# Shaping a minibinder against an Lcl C-terminal domain protein

The binder covers a patch of a bacterial Lcl C-terminal domain-containing protein where exposed strands present tryptophan, tyrosine, methionine and leucine side chains. Arginines, a loop and a helix near the end of the chain border the patch. All structures and effects on binding described here are computed by a model, not measured at the bench.

Target sequence: MTERFVENEDGTVTDTATGLVWQQSYHYAETGNYCSWYEANEYIEHLNRVQLGGHADWRLPDRLELQSLYEIAHTFESRGRTYTLHIDPVFEFGYGSCFWTWRSRLSGALGFEFDAGNMHWYPKASFSGTVRAVRGNLNPFLLIQHHETNAHTA

Starting binder, 70 residues: MKDYEFEIDEDFLFVLVKKTKKAKKIMKRIMKKLKERGLEPIGSFDDVDIYQMVYEIFDKEIVKEVDEEI

Predicted starting complex, target first:
Amino acid sequence: MTERFVENEDGTVTDTATGLVWQQSYHYAETGNYCSWYEANEYIEHLNRVQLGGHADWRLPDRLELQSLYEIAHTFESRGRTYTLHIDPVFEFGYGSCFWTWRSRLSGALGFEFDAGNMHWYPKASFSGTVRAVRGNLNPFLLIQHHETNAHTA
Amino acid sequence: MKDYEFEIDEDFLFVLVKKTKKAKKIMKRIMKKLKERGLEPIGSFDDVDIYQMVYEIFDKEIVKEVDEEI
Repeated sequence: MTERFVENEDGTVTDTATGLVWQQSYHYAETGNYCSWYEANEYIEHLNRVQLGGHADWRLPDRLELQSLYEIAHTFESRGRTYTLHIDPVFEFGYGSCFWTWRSRLSGALGFEFDAGNMHWYPKASFSGTVRAVRGNLNPFLLIQHHETNAHTA
Repeated sequence: MKDYEFEIDEDFLFVLVKKTKKAKKIMKRIMKKLKERGLEPIGSFDDVDIYQMVYEIFDKEIVKEVDEEI
């Protein structure tokens, strides 16, 4: 029996399919606020300073890394209601939130939308997004998967 | 810079259009040619001296073809 996501019991989750380690919570869940892309980078610096999970090499994810977490539908129940979630319930989840990536160019930065499973470039300073930090190296299989499917959901 | 530039970084095409009186016409023409190939922008920005549009591309030959047609 293989579990893809392993809770490390220290605020982090290991994704055994990619070898990446993710923050289990995320910025909005921890702070009650959305953030600009600049504030997202400050949040990463904070996580490294406090050494979340005993680590100081946290970063903004790549779009392919966030895409690898996206699920078309994952149903869960809370307070007698059924909800649809686009990420494994091991993670604290964001309702239709845009998750910042490391990519930027001039006044824009790239975000990943977990509600539709797609991406868009947003204004760095004025768009309100959030962050789930990651550590590790980008898995080459994510690059191959992106080219073969062209769709984040298969 | 010239009236427009195409920059490719990984799978993104950045279309930079200089803010001149021709900018609107140039942007419309570029957008039309990319749309003919099934592409829509995934971001657009009004920067200080340029307009920027971003596309996701999987075939870099499309960029060369469009550039030649502009």

Each variant is made from the running best and compared with it. Substitutions are always in the binder.

## 1. E56→Q

Binder E56, on strand 4, rests against target M119. What happens when it loses its charge?

Result: The variant comes out level in the prediction, and the starting design remains the running best. Q56 still lies against M119, and binder D47 picks up a contact with target L106. The charge seems unnecessary here.

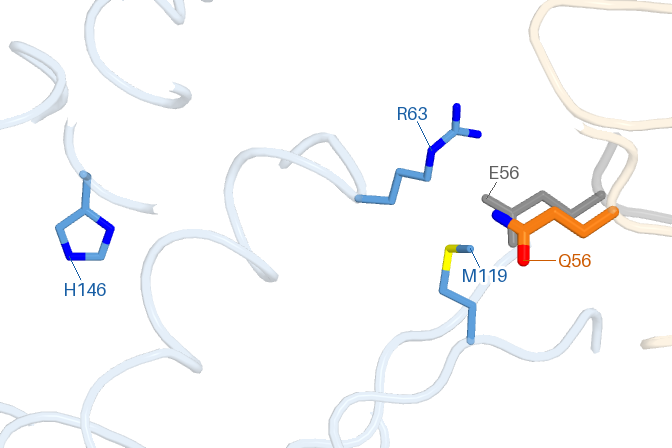
E56→Q near target R63, M119 and H146, with the old side chain gray, the new one orange and target residues blue. The close-ups each come from a single predicted structure, whose polar contacts are dashed; the text follows the consensus of the predictions, so the two can differ.

## 2. E10→W, D47→M and Q52→W

In the binder's loops, E10 forms salt bridges with target R63 and R103, and D47 hydrogen-bonds to target S107. Q52, on strand 4, grazes target R105 and L106. How do hydrophobic side chains fare at all three positions?

Result: This variant falls far behind in the prediction and is dropped. The model cannot place it reliably on the target. Removing two acidic partners may be costly, but no single substitution can be blamed.

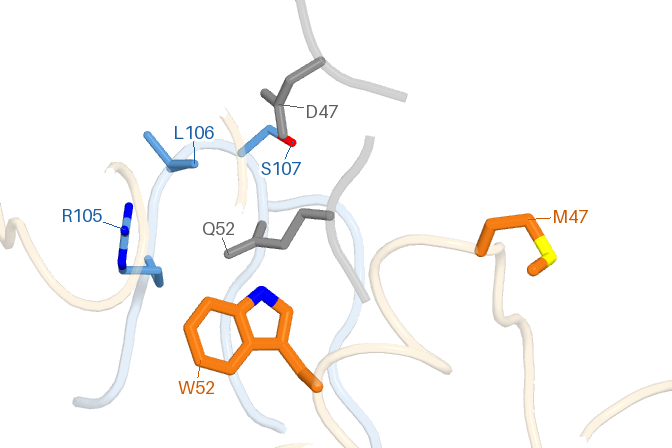
Q52→W and D47→M laid onto the earlier pose, near target R105, L106 and S107.

## 3. E56→H

What if an imidazole ring replaces binder E56 against target M119?

Result: The prediction puts it about even, so the running best stands. H56 keeps the M119 contact, while binder E10 loses its salt bridge to target R63 and binder F58 leaves target N150. Position 56 appears to accept quite different polar side chains.

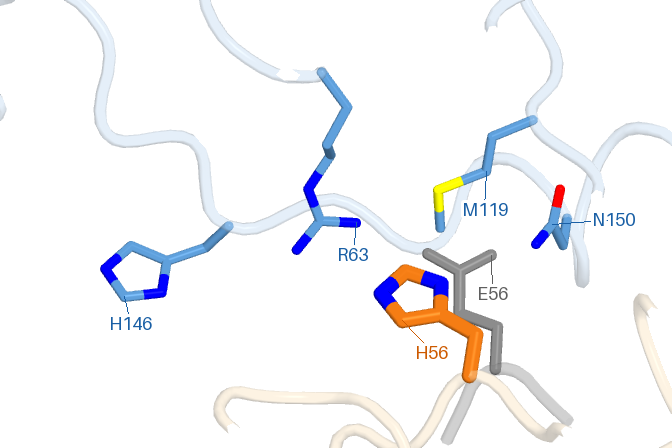
E56→H with target R63, M119, H146 and N150.

## 4. D11→E, F14→A and F45→Y

Binder D11, in a loop, pairs with target R63. F14, on strand 2, lies against target R105 and W121, while F45, on strand 3, covers target G108, W121, Y122 and P123. What follows from lengthening the acid, removing one ring and adding a hydroxyl to the other?

Result: The variant comes out far behind, with no dependable predicted pose, and is set aside. F14→A removes the most nonpolar surface, making it a plausible cause, though this variant cannot separate the three.

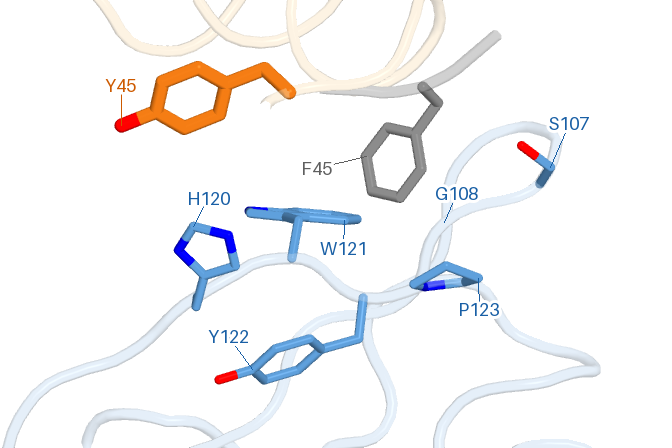
F45→Y laid onto the earlier pose, near target G108, W121, Y122 and P123.

## 5. D47→E

Binder D47 hydrogen-bonds to S107 in a target loop. What does an extra methylene do?

Result: This one comes out ahead in the prediction, and E47 enters the running best. It keeps the hydrogen bond to S107, adds one to that residue's backbone, and rests against target L106 and S107. The longer side chain probably brings the carboxylate within better reach of the loop while offering more surface for packing.

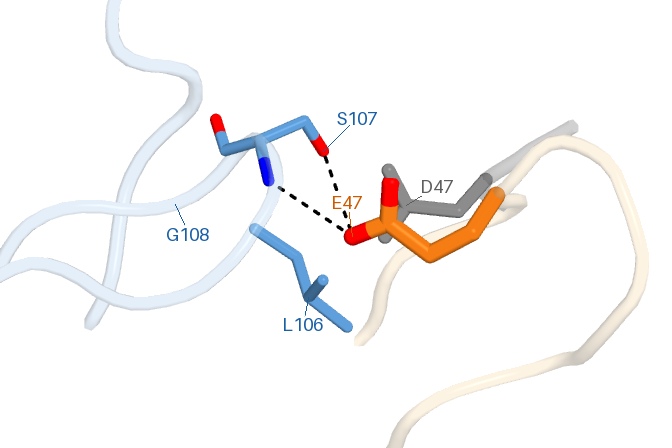
D47→E with target L106, S107 and G108.

## 6. E7→D

Binder E7, on strand 1, forms a salt bridge with target R105. How does a shorter acid compare?

Result: Neither design pulls ahead in the prediction, and E7 stays. D7 holds the salt bridge and also lies against R105. The long, flexible arginine can presumably meet either acid.

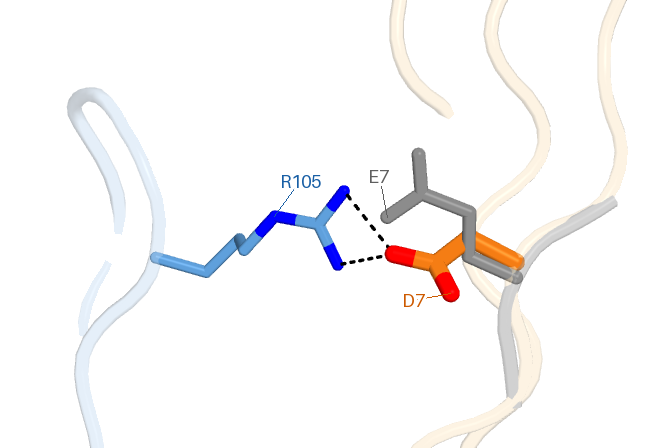
E7→D beside target R105.

## 7. F14→A

The ring of binder F14 sits against target R105 and W121. What happens when it is cut back to a methyl group, with nothing else changed?

Result: The prediction leaves this variant far behind, and F14 is kept. No trustworthy pose emerges. Alanine is probably too small to span the arginine and the tryptophan. This substitution could account for the outcome of variant 4, which leaves the effects of D11→E and F45→Y unknown.

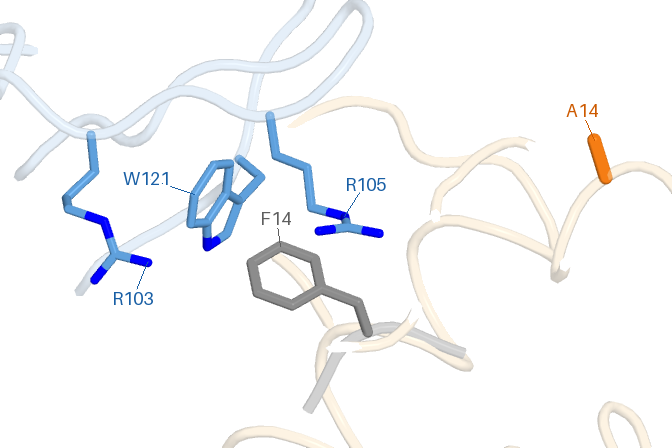
F14→A laid onto the earlier pose, near target R103, R105 and W121.

## 8. Q52→W

In the running best, binder Q52 hydrogen-bonds to target R105. What comes of exchanging its amide for an indole?

Result: The variant moves ahead in the prediction, and W52 is carried forward. The hydrogen bond gives way to packing against target R105, L106 and G108. A broad ring likely suits this spot because glycine leaves room, while leucine and the arginine stem offer nonpolar surface. The setback in variant 2 therefore probably involved its other substitutions.

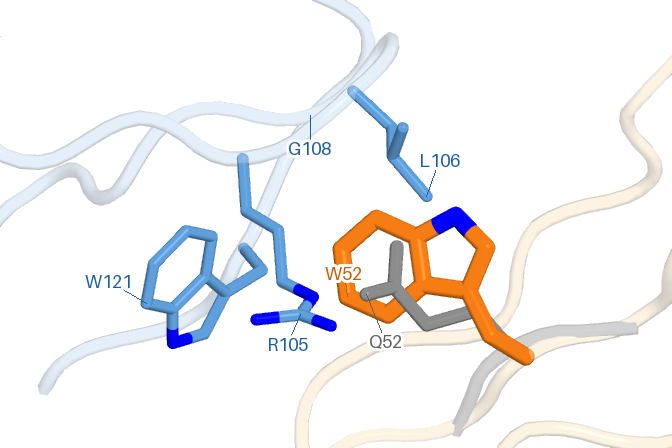
Q52→W with target R105, L106, G108 and W121.

## 9. E7→D

Binder W52 now touches target R105, the salt-bridge partner of binder E7. How does aspartate fare at position 7 in this setting?

Result: It comes out level again in the prediction and is not adopted. D7 keeps the salt bridge, suggesting that the acid's length still matters little.

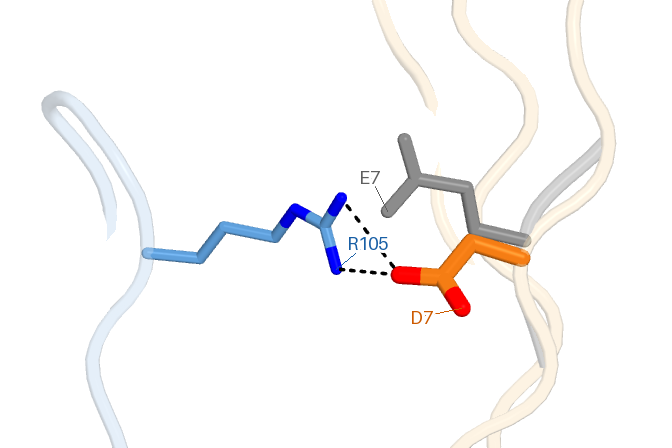
E7→D next to target R105.

## 10. E7→D, I26→L and E56→Q

Binder E7 pairs with target R105, E56 lies against target M119, and I26, in helix 1, has no lasting contact with the target. What do three conservative substitutions do together?

Result: The prediction shows no real change, and the running best is retained. D7 maintains the salt bridge, L26 stays away from the interface, and Q56 only brushes M119. This agrees with the tolerance already seen at positions 7 and 56.

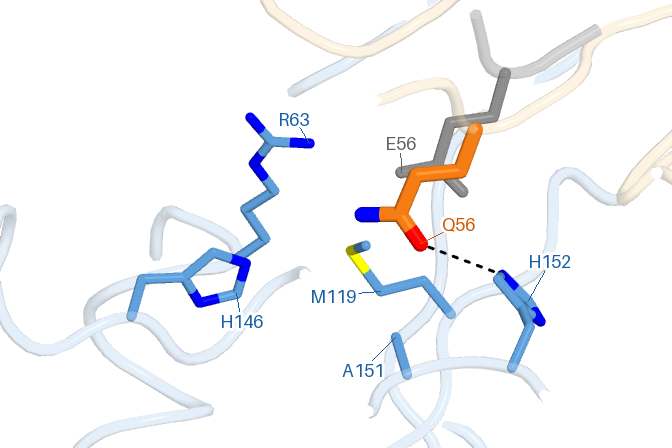
E56→Q with target R63, M119, H146, A151 and H152.

## 11. G43→L

Binder G43, on strand 3, makes light contact with target H120 and W121. What does adding a leucine side chain do?

Result: Far behind is where the prediction puts it, so glycine stays. The model finds no convincing placement for the variant. Neighbouring binder I42 pairs its backbone with target W121, and leucine may crowd this close approach or disturb a backbone shape that glycine allows.

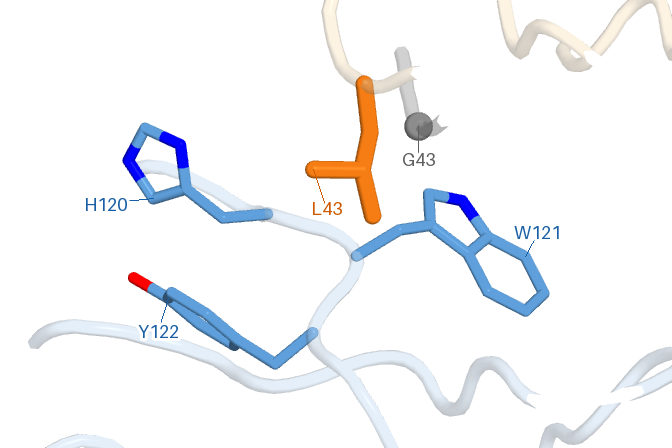
G43→L laid onto the earlier pose, near target H120, W121 and Y122.

## 12. F12→L

Binder F12, on strand 2, nestles among target R63, R103, L110, M119 and W121. How does a smaller hydrophobic residue compare?

Result: Leucine comes out behind in the prediction and is not kept. L12 only skims R103, M119 and W121 and loses R63 and L110, although binder W52 gains contact with W121. The site appears to need the reach and flat face of a ring.

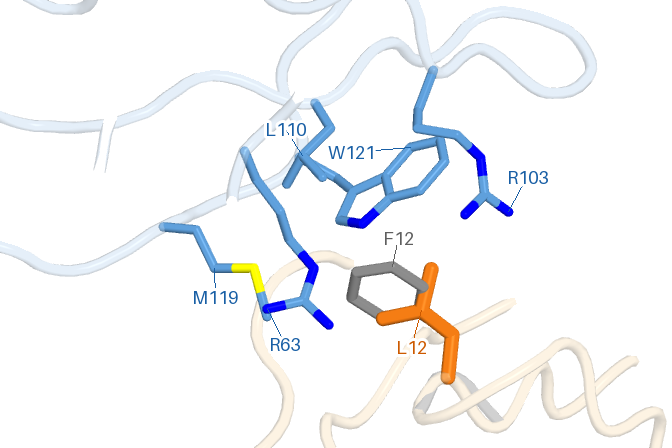
F12→L among target R63, R103, L110, M119 and W121.

## 13. F14→L

What happens when leucine replaces binder F14, which touches target R105 and W121?

Result: The variant lands behind in the prediction, leaving the running best unchanged. L14 holds R105 but loses W121, and binder E56 comes away from target M119. The setback is smaller than with alanine, suggesting that nonpolar bulk does part of the job and the ring supplies the reach to W121.

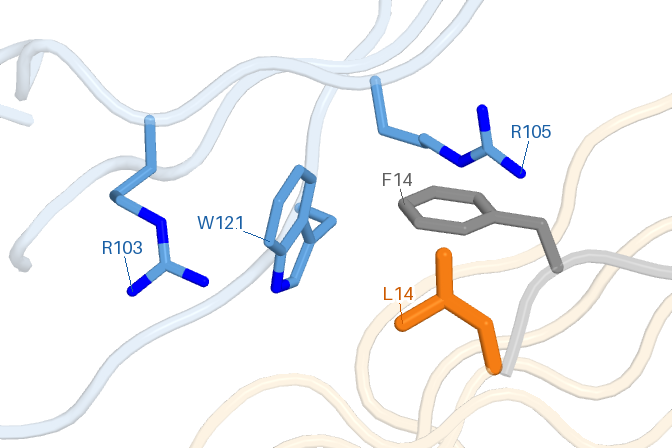
F14→L with target R103, R105 and W121.

## 14. E7→D, I42→L and I57→V

Binder E7 pairs with target R105. I42, on strand 3, makes backbone hydrogen bonds to target H120 and W121 and rests on the W121 side chain. I57, in a loop, has no consistent target contact. How does this trio of substitutions fare?

Result: It comes out ahead in the prediction, and all three join the running best. D7 keeps its salt bridge and lies against R105. L42 retains the backbone pairing and packing with W121 but loses the bond to H120, while V57 grazes target A154. Elsewhere, binder D11 now touches and hydrogen-bonds to target H147, and binder L39 meets A154.

A closer fit to the target's terminal helix and tail may explain the gain. E7→D was neutral alone, which points toward the other two substitutions, but neither is tested separately.

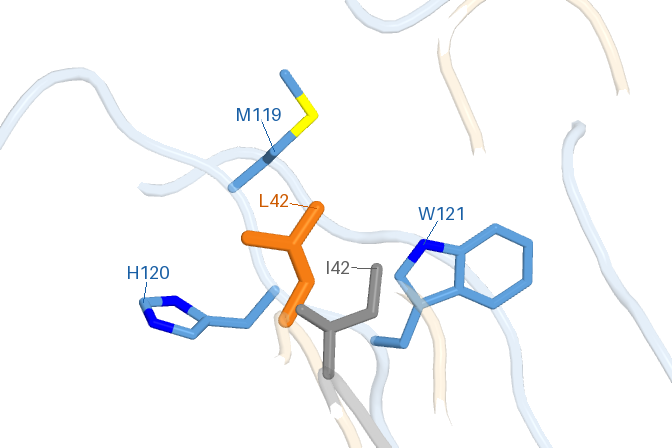
I42→L with target M119, H120 and W121.

## 15. F12→Q

Binder F12 contacts both the arginines R63 and R103 and the nonpolar L110, M119 and W121 of the target. What does a polar amide do in this mixed setting?

Result: Glutamine drops far behind in the prediction, and F12 remains. Q12 touches and hydrogen-bonds to W121 but gives up the rest of the site. Binder E10 loses its salt bridge to target R63, binder E56 gains one, and binder D11 leaves target H147. Since leucine cost less, both size and nonpolar character seem to matter here.

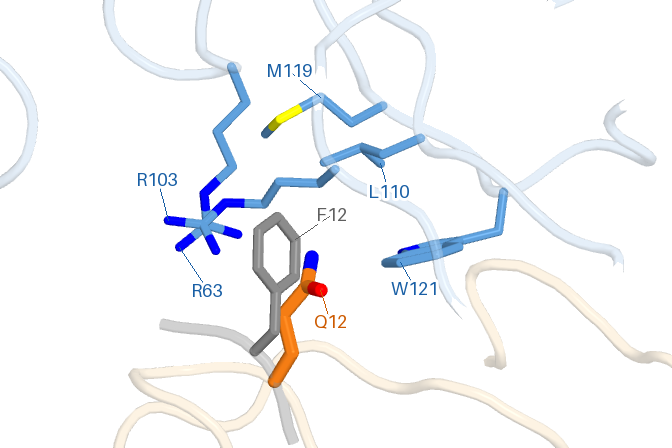
F12→Q among target R63, R103, L110, M119 and W121.

## 16. F45→Q, E47→Q and V54→Q

Binder F45 covers target S107, G108, W121, Y122 and P123. E47 touches target L106 and hydrogen-bonds to S107, and V54, on strand 4, rests on W121. What if all three become glutamine?

Result: In the prediction the variant comes out far behind, without a reliable pose, and is discarded. Making two neighbours of W121 polar is a likely cause, but their effects cannot be separated from each other or from the lost charge at position 47.

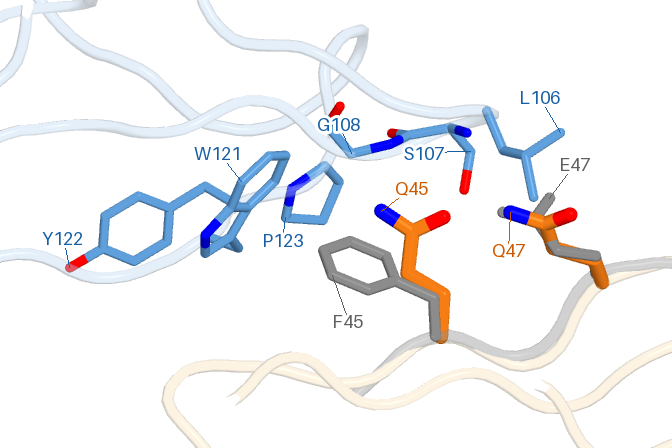
F45→Q and E47→Q laid onto the earlier pose, near target L106, S107, G108, W121, Y122 and P123.

## 17. F45→I

Binder F45 spans the target from S107 and G108 to W121, Y122 and P123. How does a branched aliphatic side chain compare?

Result: Isoleucine comes out behind in the prediction, so F45 is retained. I45 keeps G108, Y122 and P123 but misses S107 and W121. Binder L42 regains a backbone bond to target H120, and binder E47 settles against S107. However, L42 loses its packing on W121, binder D11 its salt bridge to target R63, and binder F58 its backbone bond to target A154. The shorter side chain probably covers too little of the patch and lets the binder shift.

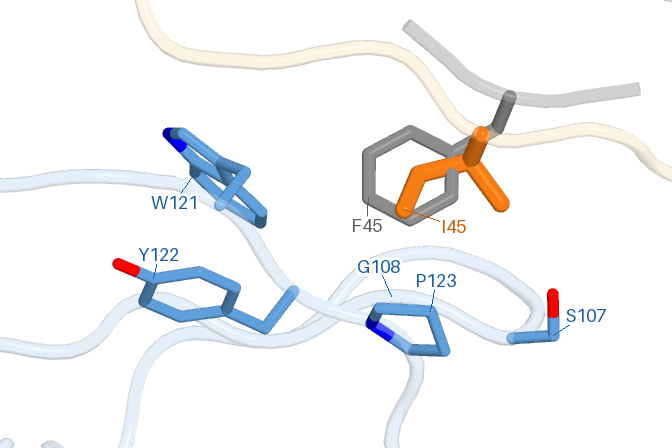
F45→I with target S107, G108, W121, Y122 and P123.

## The overall best design

Variant 14 is the overall best, carrying E7→D, I42→L, D47→E, Q52→W and I57→V. It comes out far ahead of the starting design in the prediction, and its interface is modelled with confidence.

Final sequence: MKDYEFDIDEDFLFVLVKKTKKAKKIMKRIMKKLKERGLEPLGSFDEVDIYWMVYEVFDKEIVKEVDEEI

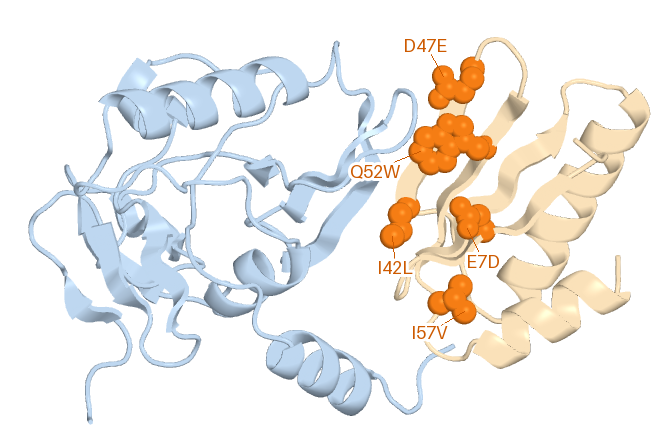
The whole final complex, with the target pale blue, the binder pale orange and side chains that differ from the start shown as orange spheres.

## What this target wants from a binder

The predictions favor a nonpolar cluster around target W121, formed by binder F12, F14, L42, F45, W52 and V54, with position 42 also pairing backbone to backbone. Phenylalanine is preferred over every replacement tried at 12, 14 and 45. Along the target's R105–G108 stretch, tryptophan beats glutamine at binder position 52, and glutamate beats aspartate at 47.

Around this cluster, the modelled binder meets target arginines with acids: D7 with R105, D9 and E10 with R103, and E10 and D11 with R63. Either acid serves at 7, while the others are not tested singly. Binder D11 and F58 also engage the target's terminal helix, and position 56 tolerates glutamate, glutamine or histidine.

The predictions argue against shrinking any of the phenylalanines at 12, 14 and 45, making the cluster polar, or replacing binder G43 with a bulky residue such as leucine.